# Side-chain requirements for a minibinder against a Nocardia DUF4259 protein

The target is a DUF4259 domain-containing protein from Nocardia, and the sequence used here may represent a single domain of it.

Target sequence: MRPTRPVRVASRTGRAASSGYAHRRIGEREGRHVGAWGTGPFDNDGSHDAIAALRGADQAGAEAHVRQVFREVLAEEYVEVYEAQGAIGVAVLLAHLDQPLADPEIARAATDIAFTVTPELRQLAARCLRRLQDPADNEWFDLWDETGEGMGEAMVRSLDRYRDALAAH

The binding site combines loops with neighbouring helices and presents both aromatic side chains and exposed backbone. The starting design is a helical minibinder of 68 residues.

Starting binder sequence: MTRREVIQKILEKLEEADPPLSDMKLLKVILQFSKTEAGQKIKNENAEFHRNGGTPEEFVEKLAKELE

The predicted pose of the binder on its target:
Amino acid sequence: MRPTRPVRVASRTGRAASSGYAHRRIGEREGRHVGAWGTGPFDNDGSHDAIAALRGADQAGAEAHVRQVFREVLAEEYVEVYEAQGAIGVAVLLAHLDQPLADPEIARAATDIAFTVTPELRQLAARCLRRLQDPADNEWFDLWDETGEGMGEAMVRSLDRYRDALAAH
Amino acid sequence: MTRREVIQKILEKLEEADPPLSDMKLLKVILQFSKTEAGQKIKNENAEFHRNGGTPEEFVEKLAKELE
Repeated sequence: MRPTRPVRVASRTGRAASSGYAHRRIGEREGRHVGAWGTGPFDNDGSHDAIAALRGADQAGAEAHVRQVFREVLAEEYVEVYEAQGAIGVAVLLAHLDQPLADPEIARAATDIAFTVTPELRQLAARCLRRLQDPADNEWFDLWDETGEGMGEAMVRSLDRYRDALAAH
Repeated sequence: MTRREVIQKILEKLEEADPPLSDMKLLKVILQFSKTEAGQKIKNENAEFHRNGGTPEEFVEKLAKELE
């Protein structure tokens, strides 16, 4: 199905060295190490990996990659957290490239990224965010909801501003 | 709450949590104190530690050593 989805976790040399041995690595795959360190759209590994592929890309390459990132969410019955993180990061980036948001973290993420956000890409991003706001079959929602205190719902609502920005056109 | 008080409670709650320790469980516990100044600082330290390749286990060890 997906050729290389867990490669990113296995490719982090510092984390792999620090997390140690085989049965502890099995715990990582069971959700032990999600690659998140905050609630912001770029406070995770998935968003950084997805955005890194856009740096220095020409228009055709950027569009192809963006479509693939969103397809990995929209084409699957069950959405996994790494792909959700990537799709959210790219969607926020597209909103920013279209109409710059006054946010230093987003501006840093956009460093060396410049391509035209077409209406079709904007619509696809918005569809992707709507899919992720649905709790059903959604590992991203489930993991945040497990932290308690309504965090799943809070994370879902956090996407509203980005959907609004994308819908402004 | 003081920084030492927040660290102590973080470590206590992590001991009460079901194993294994994970980045999300650590973040969950830290977020419970994020309305305090000390909790906010620890949250930012955790974020920077992870961005620089640190593990949740290493960060917890770092906090525990600070109490010694």

All structures and outcomes described here are model predictions, and none has been checked by experiment.

Initially, the binder's second helix places D23 against target residues H33 to A36, M24 against V34, L143 and W144, and L27 against W37, G38 and W144. From its third helix, A47, H50 and R51 gather around target W37. Each variant is compared with the reference, meaning the best design up to that point.

## 1. M24->F

If M24->F is applied to the binder, binding is predicted to go down. In the reference, M24 lies against the hydrophobic target residues V34, L143 and W144, whereas the variant cannot be placed with confidence. Phenylalanine is also hydrophobic, but its rigid ring may fit this surface less readily than a flexible methionine.

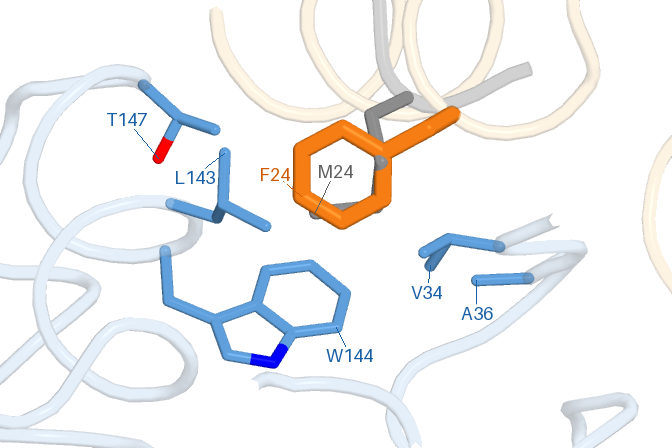
M24->F near target V34, L143 and W144, with the old side chain in gray, the new one in orange and target residues in blue. Here and below, any dashes link polar atoms that lie close in one sampled model; the text goes by what most predictions agree on, which may be fewer bonds.

## 2. N46->M

Computationally, the binder carrying N46->M binds unfavorably compared with the reference. N46, in the third helix, only grazes target W37, and the methionine variant has no reliable docking position. So light a contact explains little, although a small polar amide may suit this spot better than a longer nonpolar chain.

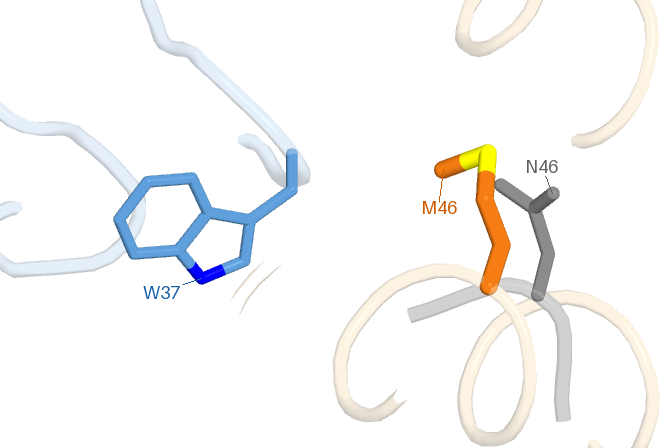
N46->M beside target W37.

## 3. R51->Q

The predicted affinity of the R51->Q variant appears about the same as that of the reference. Glutamine rests on target W37 as arginine does, while the binder shifts and its H50 gains contact with target G35. In this arrangement, the positive charge seems dispensable. The starting design remains the reference.

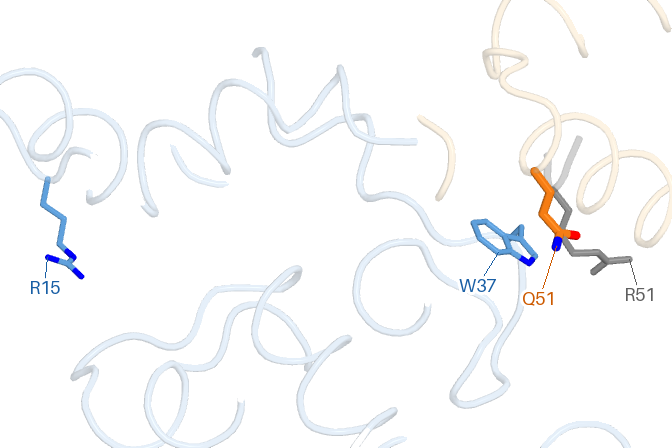
R51->Q with target R15 and W37.

## 4. H50->K

The model suggests that H50->K leaves affinity far lower than before. H50, in the third helix, sits against target W37, and with lysine no dependable complex emerges. A flat imidazole can lie along an indole ring, a fit that a flexible, charged chain probably fails to reproduce.

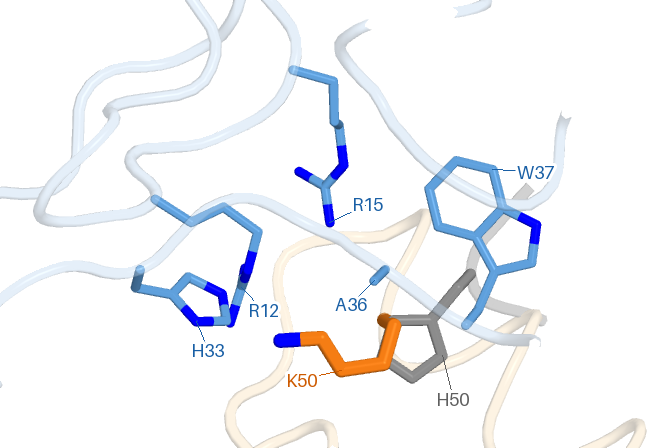
H50->K with target R15, H33, A36 and W37 among the surrounding residues.

## 5. H50->E

With H50->E, binding is expected to fall sharply. The histidine's contact with target W37 again gives way to an uncertain placement. Since both charges fare badly, the likely cause is loss of the ring or the cost of putting either charge here.

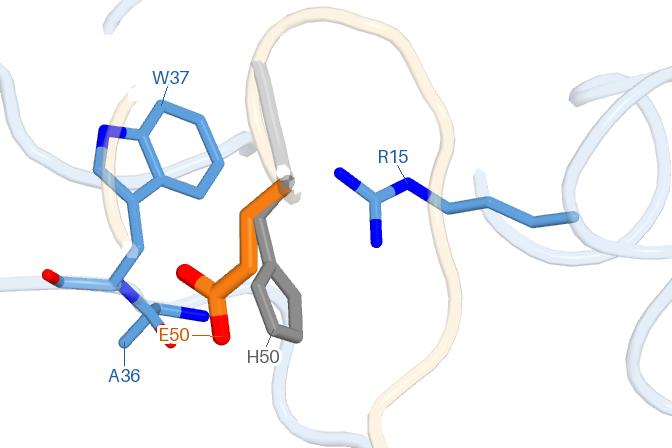
H50->E laid onto the reference pose, near target R15, A36 and W37.

## 6. K35->R

In the computed complex, the binder carrying K35->R binds far more favorably than the reference. K35, in the loop after the second helix, has no persistent target contact, but arginine forms a salt bridge with target E149. Its long reach and broad guanidinium group plausibly make that pairing easier.

The binder also shifts: M24 and L27 gain contact with target A36, and D23 with W37. Binder S22 leaves target R32, while D23 gives up its packing on target H33 and its hydrogen bond to the V34 backbone. This variant becomes the reference.

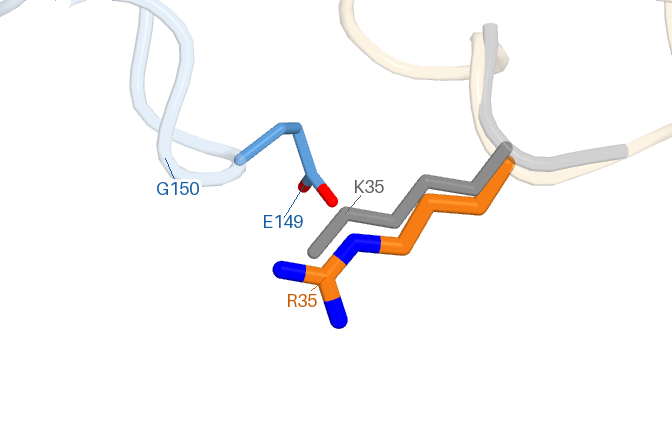
K35->R with target E149 and G150, the old binder laid onto the new pose.

## 7. K25->Y

The K25->Y variant seemingly has a higher predicted affinity than the reference. Neither residue at this second-helix position makes lasting contact with the target, so the contacts do not explain the gain. The binder's placement shifts, perhaps through an effect on its own packing or charge. The substitution is carried forward alongside R35 in the new reference.

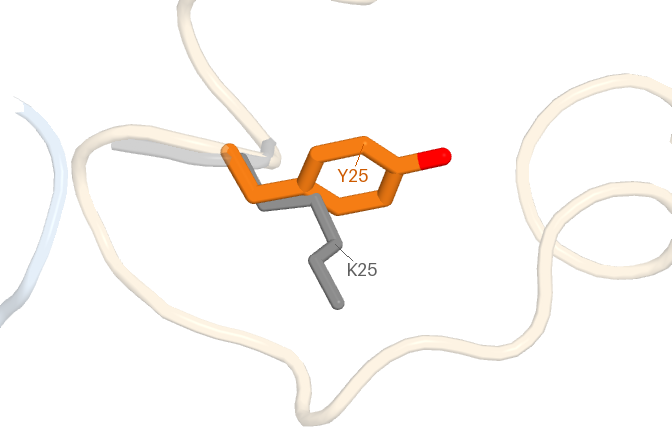
K25->Y, the old binder laid onto the new pose, with no target residue close enough to draw.

## 8. E48->S

The model indicates that E48->S lowers affinity greatly. E48, in the third helix, lies near the like-charged target E105, so removing it might seem helpful. Serine makes no stable target contact, and the binder moves, bringing M24 against target V34. These changes do not account for the loss; serine's weaker helix propensity is one possible cause.

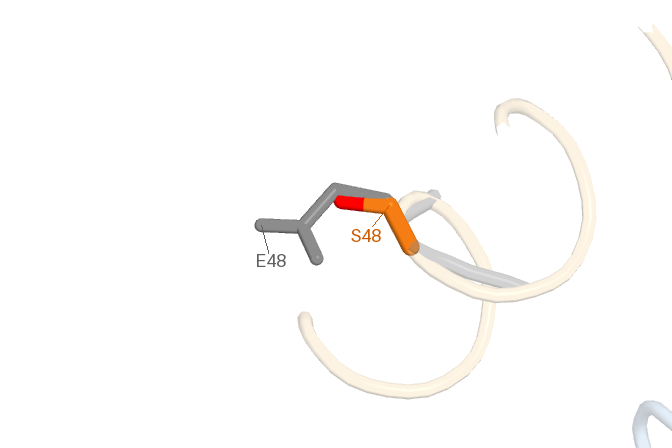
E48->S, the old binder laid onto the new pose, with no target residue in drawing range.

## 9. R35->N

If R35->N is introduced, binding is predicted to drop steeply. In the reference, R35 packs against target E149, pairs with its carboxylate and hydrogen-bonds to its backbone. The short, neutral asparagine only brushes E149. As the binder shifts, M24 loses target A36 and L31 loses target T39, suggesting that the arginine also helps seat the second helix.

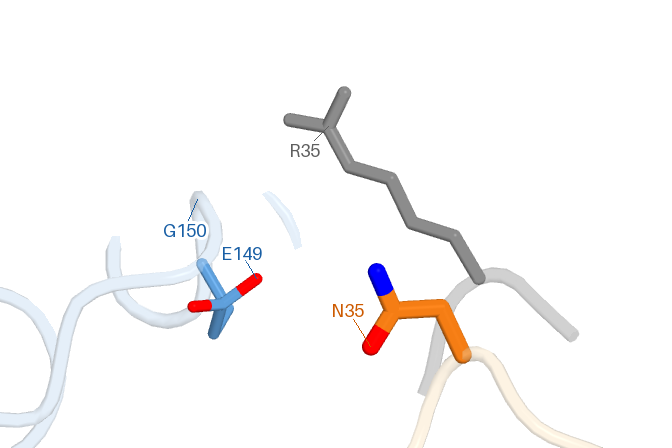
R35->N beside target E149 and G150.

## 10. R51->A

Computationally, the R51->A binder compares very unfavorably with the reference. In the current reference, R51 forms salt bridges with target D43 and E105 and packs against E105. Alanine retains only a faint contact with target W37, and the displaced binder loses the contacts of M24, L31 and A47 with target A36, T39 and W37, respectively. The earlier tolerance of glutamine belongs to a design without these bridges, so the value of R51 probably depends on how the binder sits.

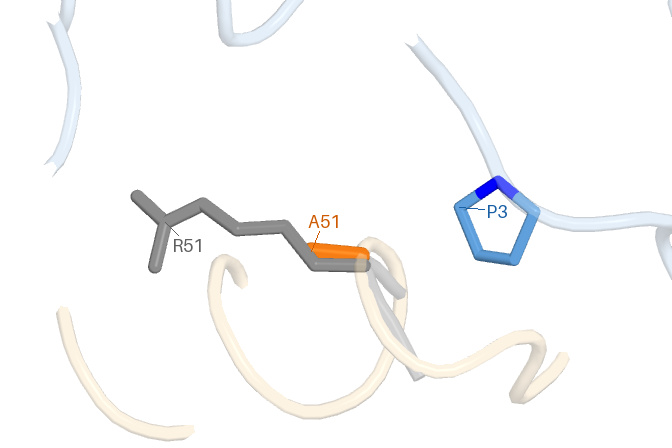
R51->A near target P3, the old binder laid onto the new pose.

## 11. R51->K

The modelled affinity of the R51->K variant is far below that of the reference. Lysine preserves the charge that faces target D43 and E105, yet the variant has no trustworthy bound position. Charge alone thus seems insufficient: a guanidinium can donate hydrogen bonds across a wider span, which may be needed to engage both acids.

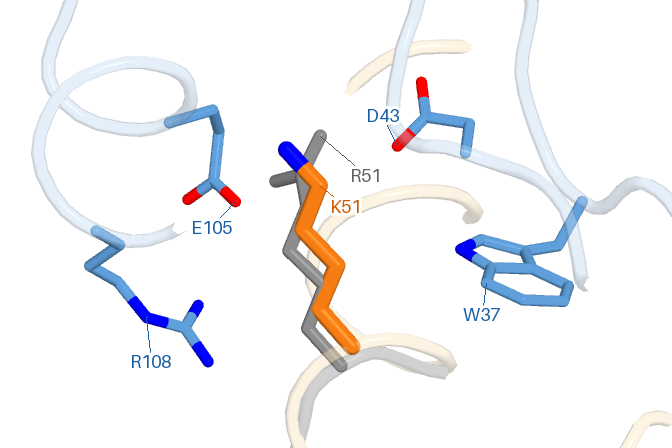
R51->K laid onto the reference pose, with target W37, D43, E105 and R108.

## 12. R35->K

The model suggests that R35->K, which restores the original residue, leaves affinity lower than before. Lysine still lies against target E149 but makes neither the salt bridge nor the backbone hydrogen bond. The binder shifts and its K28 meets target L143, apparently without compensating. Here too, arginine's geometry seems to matter beyond its charge.

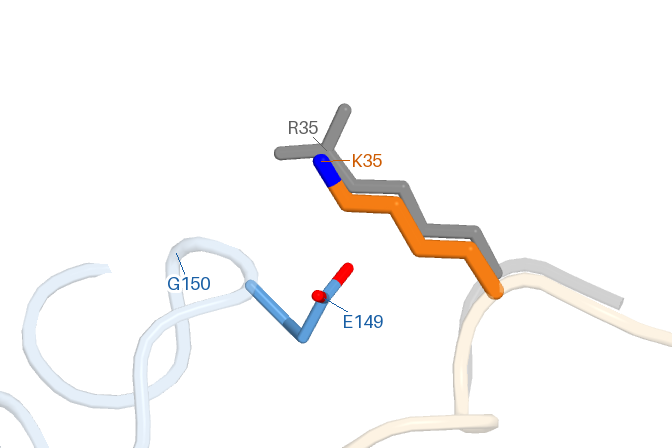
R35->K beside target E149 and G150.

## 13. Y25->R

Applying Y25->R is predicted to weaken binding greatly. Like tyrosine, arginine has no sustained target contact here, but the binder moves so that K28 gains target T147 and M24 loses target A36. Tyrosine outperforms both basic residues tried at this position, which may reflect an indirect benefit of the ring or a cost of positive charge.

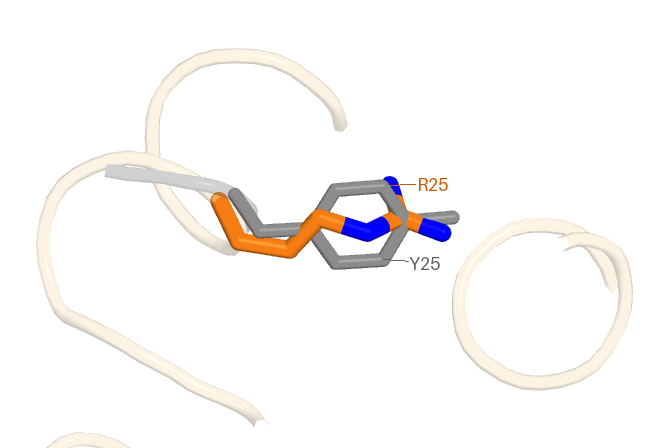
Y25->R, with no target residue near enough to be shown.

## 14. R35->Y

By computation, the binder carrying R35->Y binds less favorably than the reference. Tyrosine keeps none of arginine's interactions with target E149, and after the accompanying shift, target T39 loses both its packing with binder L31 and its hydrogen bond with binder K43. Every replacement for R35 lacks the salt bridge, although the contacts do not explain why tyrosine costs less than asparagine.

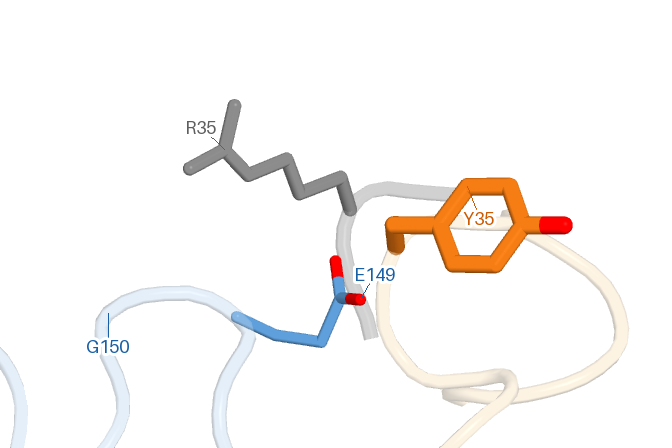
R35->Y beside target E149 and G150.

## 15. Q32->R

The Q32->R variant appears to have a much lower predicted affinity than the reference. At this second-helix position, glutamine and arginine both make only glancing contact with target E149, and the binder shifts without forming a new salt bridge. The contacts leave the loss unexplained, though a second arginine may crowd or repel binder R35.

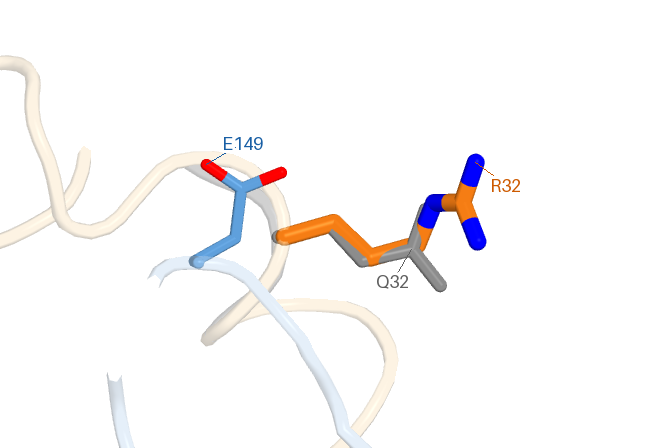
Q32->R near target E149.

## 16. E57->K

According to the model, E57->K reduces affinity. Position 57, in the binder's fourth helix, has no regular target contact with either residue, though the binder's placement changes. Any effect of the charge reversal is presumably indirect, through longer-range electrostatics or the binder's own stability.

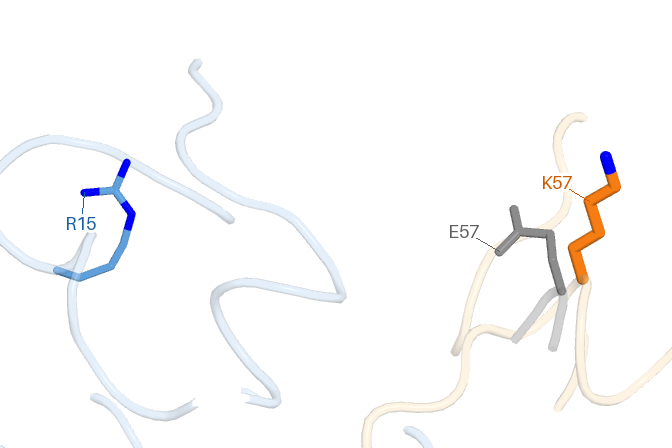
E57->K near target R15.

## 17. N46->D

If N46->D is made, binding is expected to go down substantially. In the current reference, N46 hydrogen-bonds to the backbone of target W37. Aspartate makes no consistent target contact, and the binder adopts a different pose. Aspartate is similar in size but, like the methionine tried earlier, lacks the side-chain amide, which suggests a preference for a neutral hydrogen-bond donor.

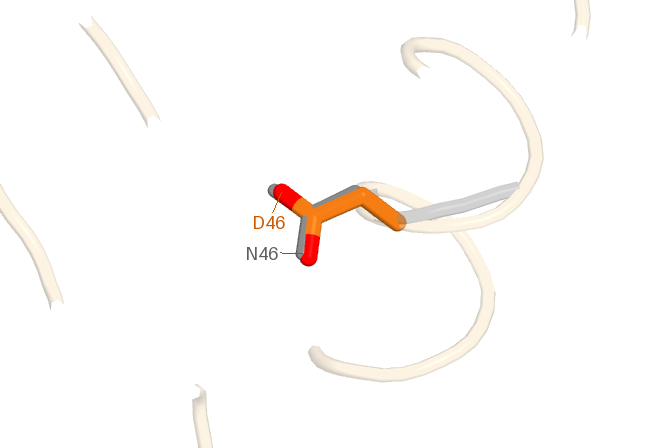
N46->D, the old binder laid onto the new pose, with no target residue close enough to draw.

## 18. D23->Y

Computationally, the binder carrying D23->Y binds far less favorably than the reference. D23, early in the second helix, now only skims target A36 and W37, and the tyrosine variant cannot be docked reliably. These light contacts say little about the cause. The ring may be too bulky, or aspartate may stabilize the start of the helix.

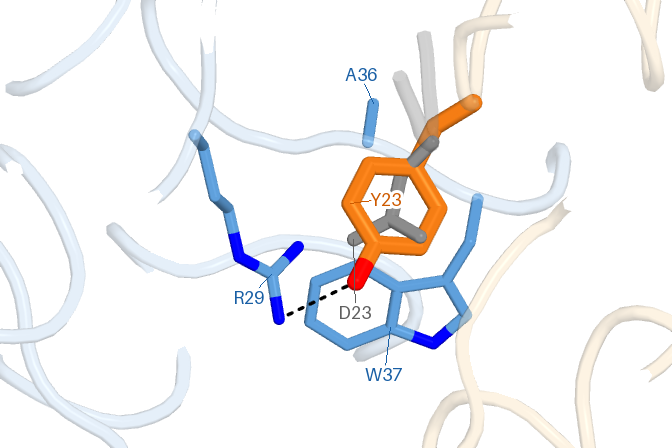
D23->Y with target R29, A36 and W37.

## The resulting design and what the target favors

The best design overall carries K25->Y + K35->R. Its predicted binding is far better than that of the starting design, and its interface is modelled with confidence.

Final binder sequence: MTRREVIQKILEKLEEADPPLSDMYLLKVILQFSRTEAGQKIKNENAEFHRNGGTPEEFVEKLAKELE

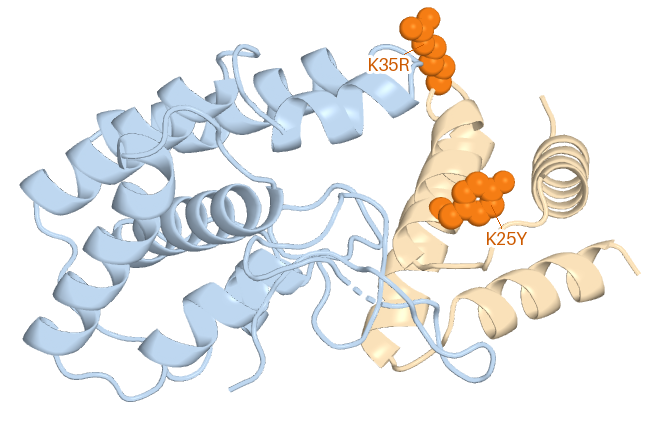
The whole final complex, with the target in pale blue, the binder in pale orange and the side chains that differ from the start as orange spheres.

The predictions favor a hydrophobic core in which binder M24, L27 and L31 share target W144 and cover the A36 to T39 loop, while binder A47 and H50 rest on target W37. Methionine is preferred to phenylalanine at position 24, and histidine to either charge at position 50. The roles of L27, L31 and A47 rest on their contacts alone.

Around this core, the models favor arginine at binder position 35, engaging target E149, and at position 51, bridging target D43 and E105; lysine is an inadequate substitute at both. Binder N46 supplies a neutral amide at the target W37 backbone. Binder K28 and K43, neither of them varied, add a salt bridge to target E146 and a hydrogen bond to target T39, respectively.

At the margins, the predictions favor tyrosine over a basic residue at binder position 25, and retention of D23, Q32, E48 and E57. They argue against adding positive charge merely because the site is acidic, and against assuming that a residue with little or no target contact is free to change.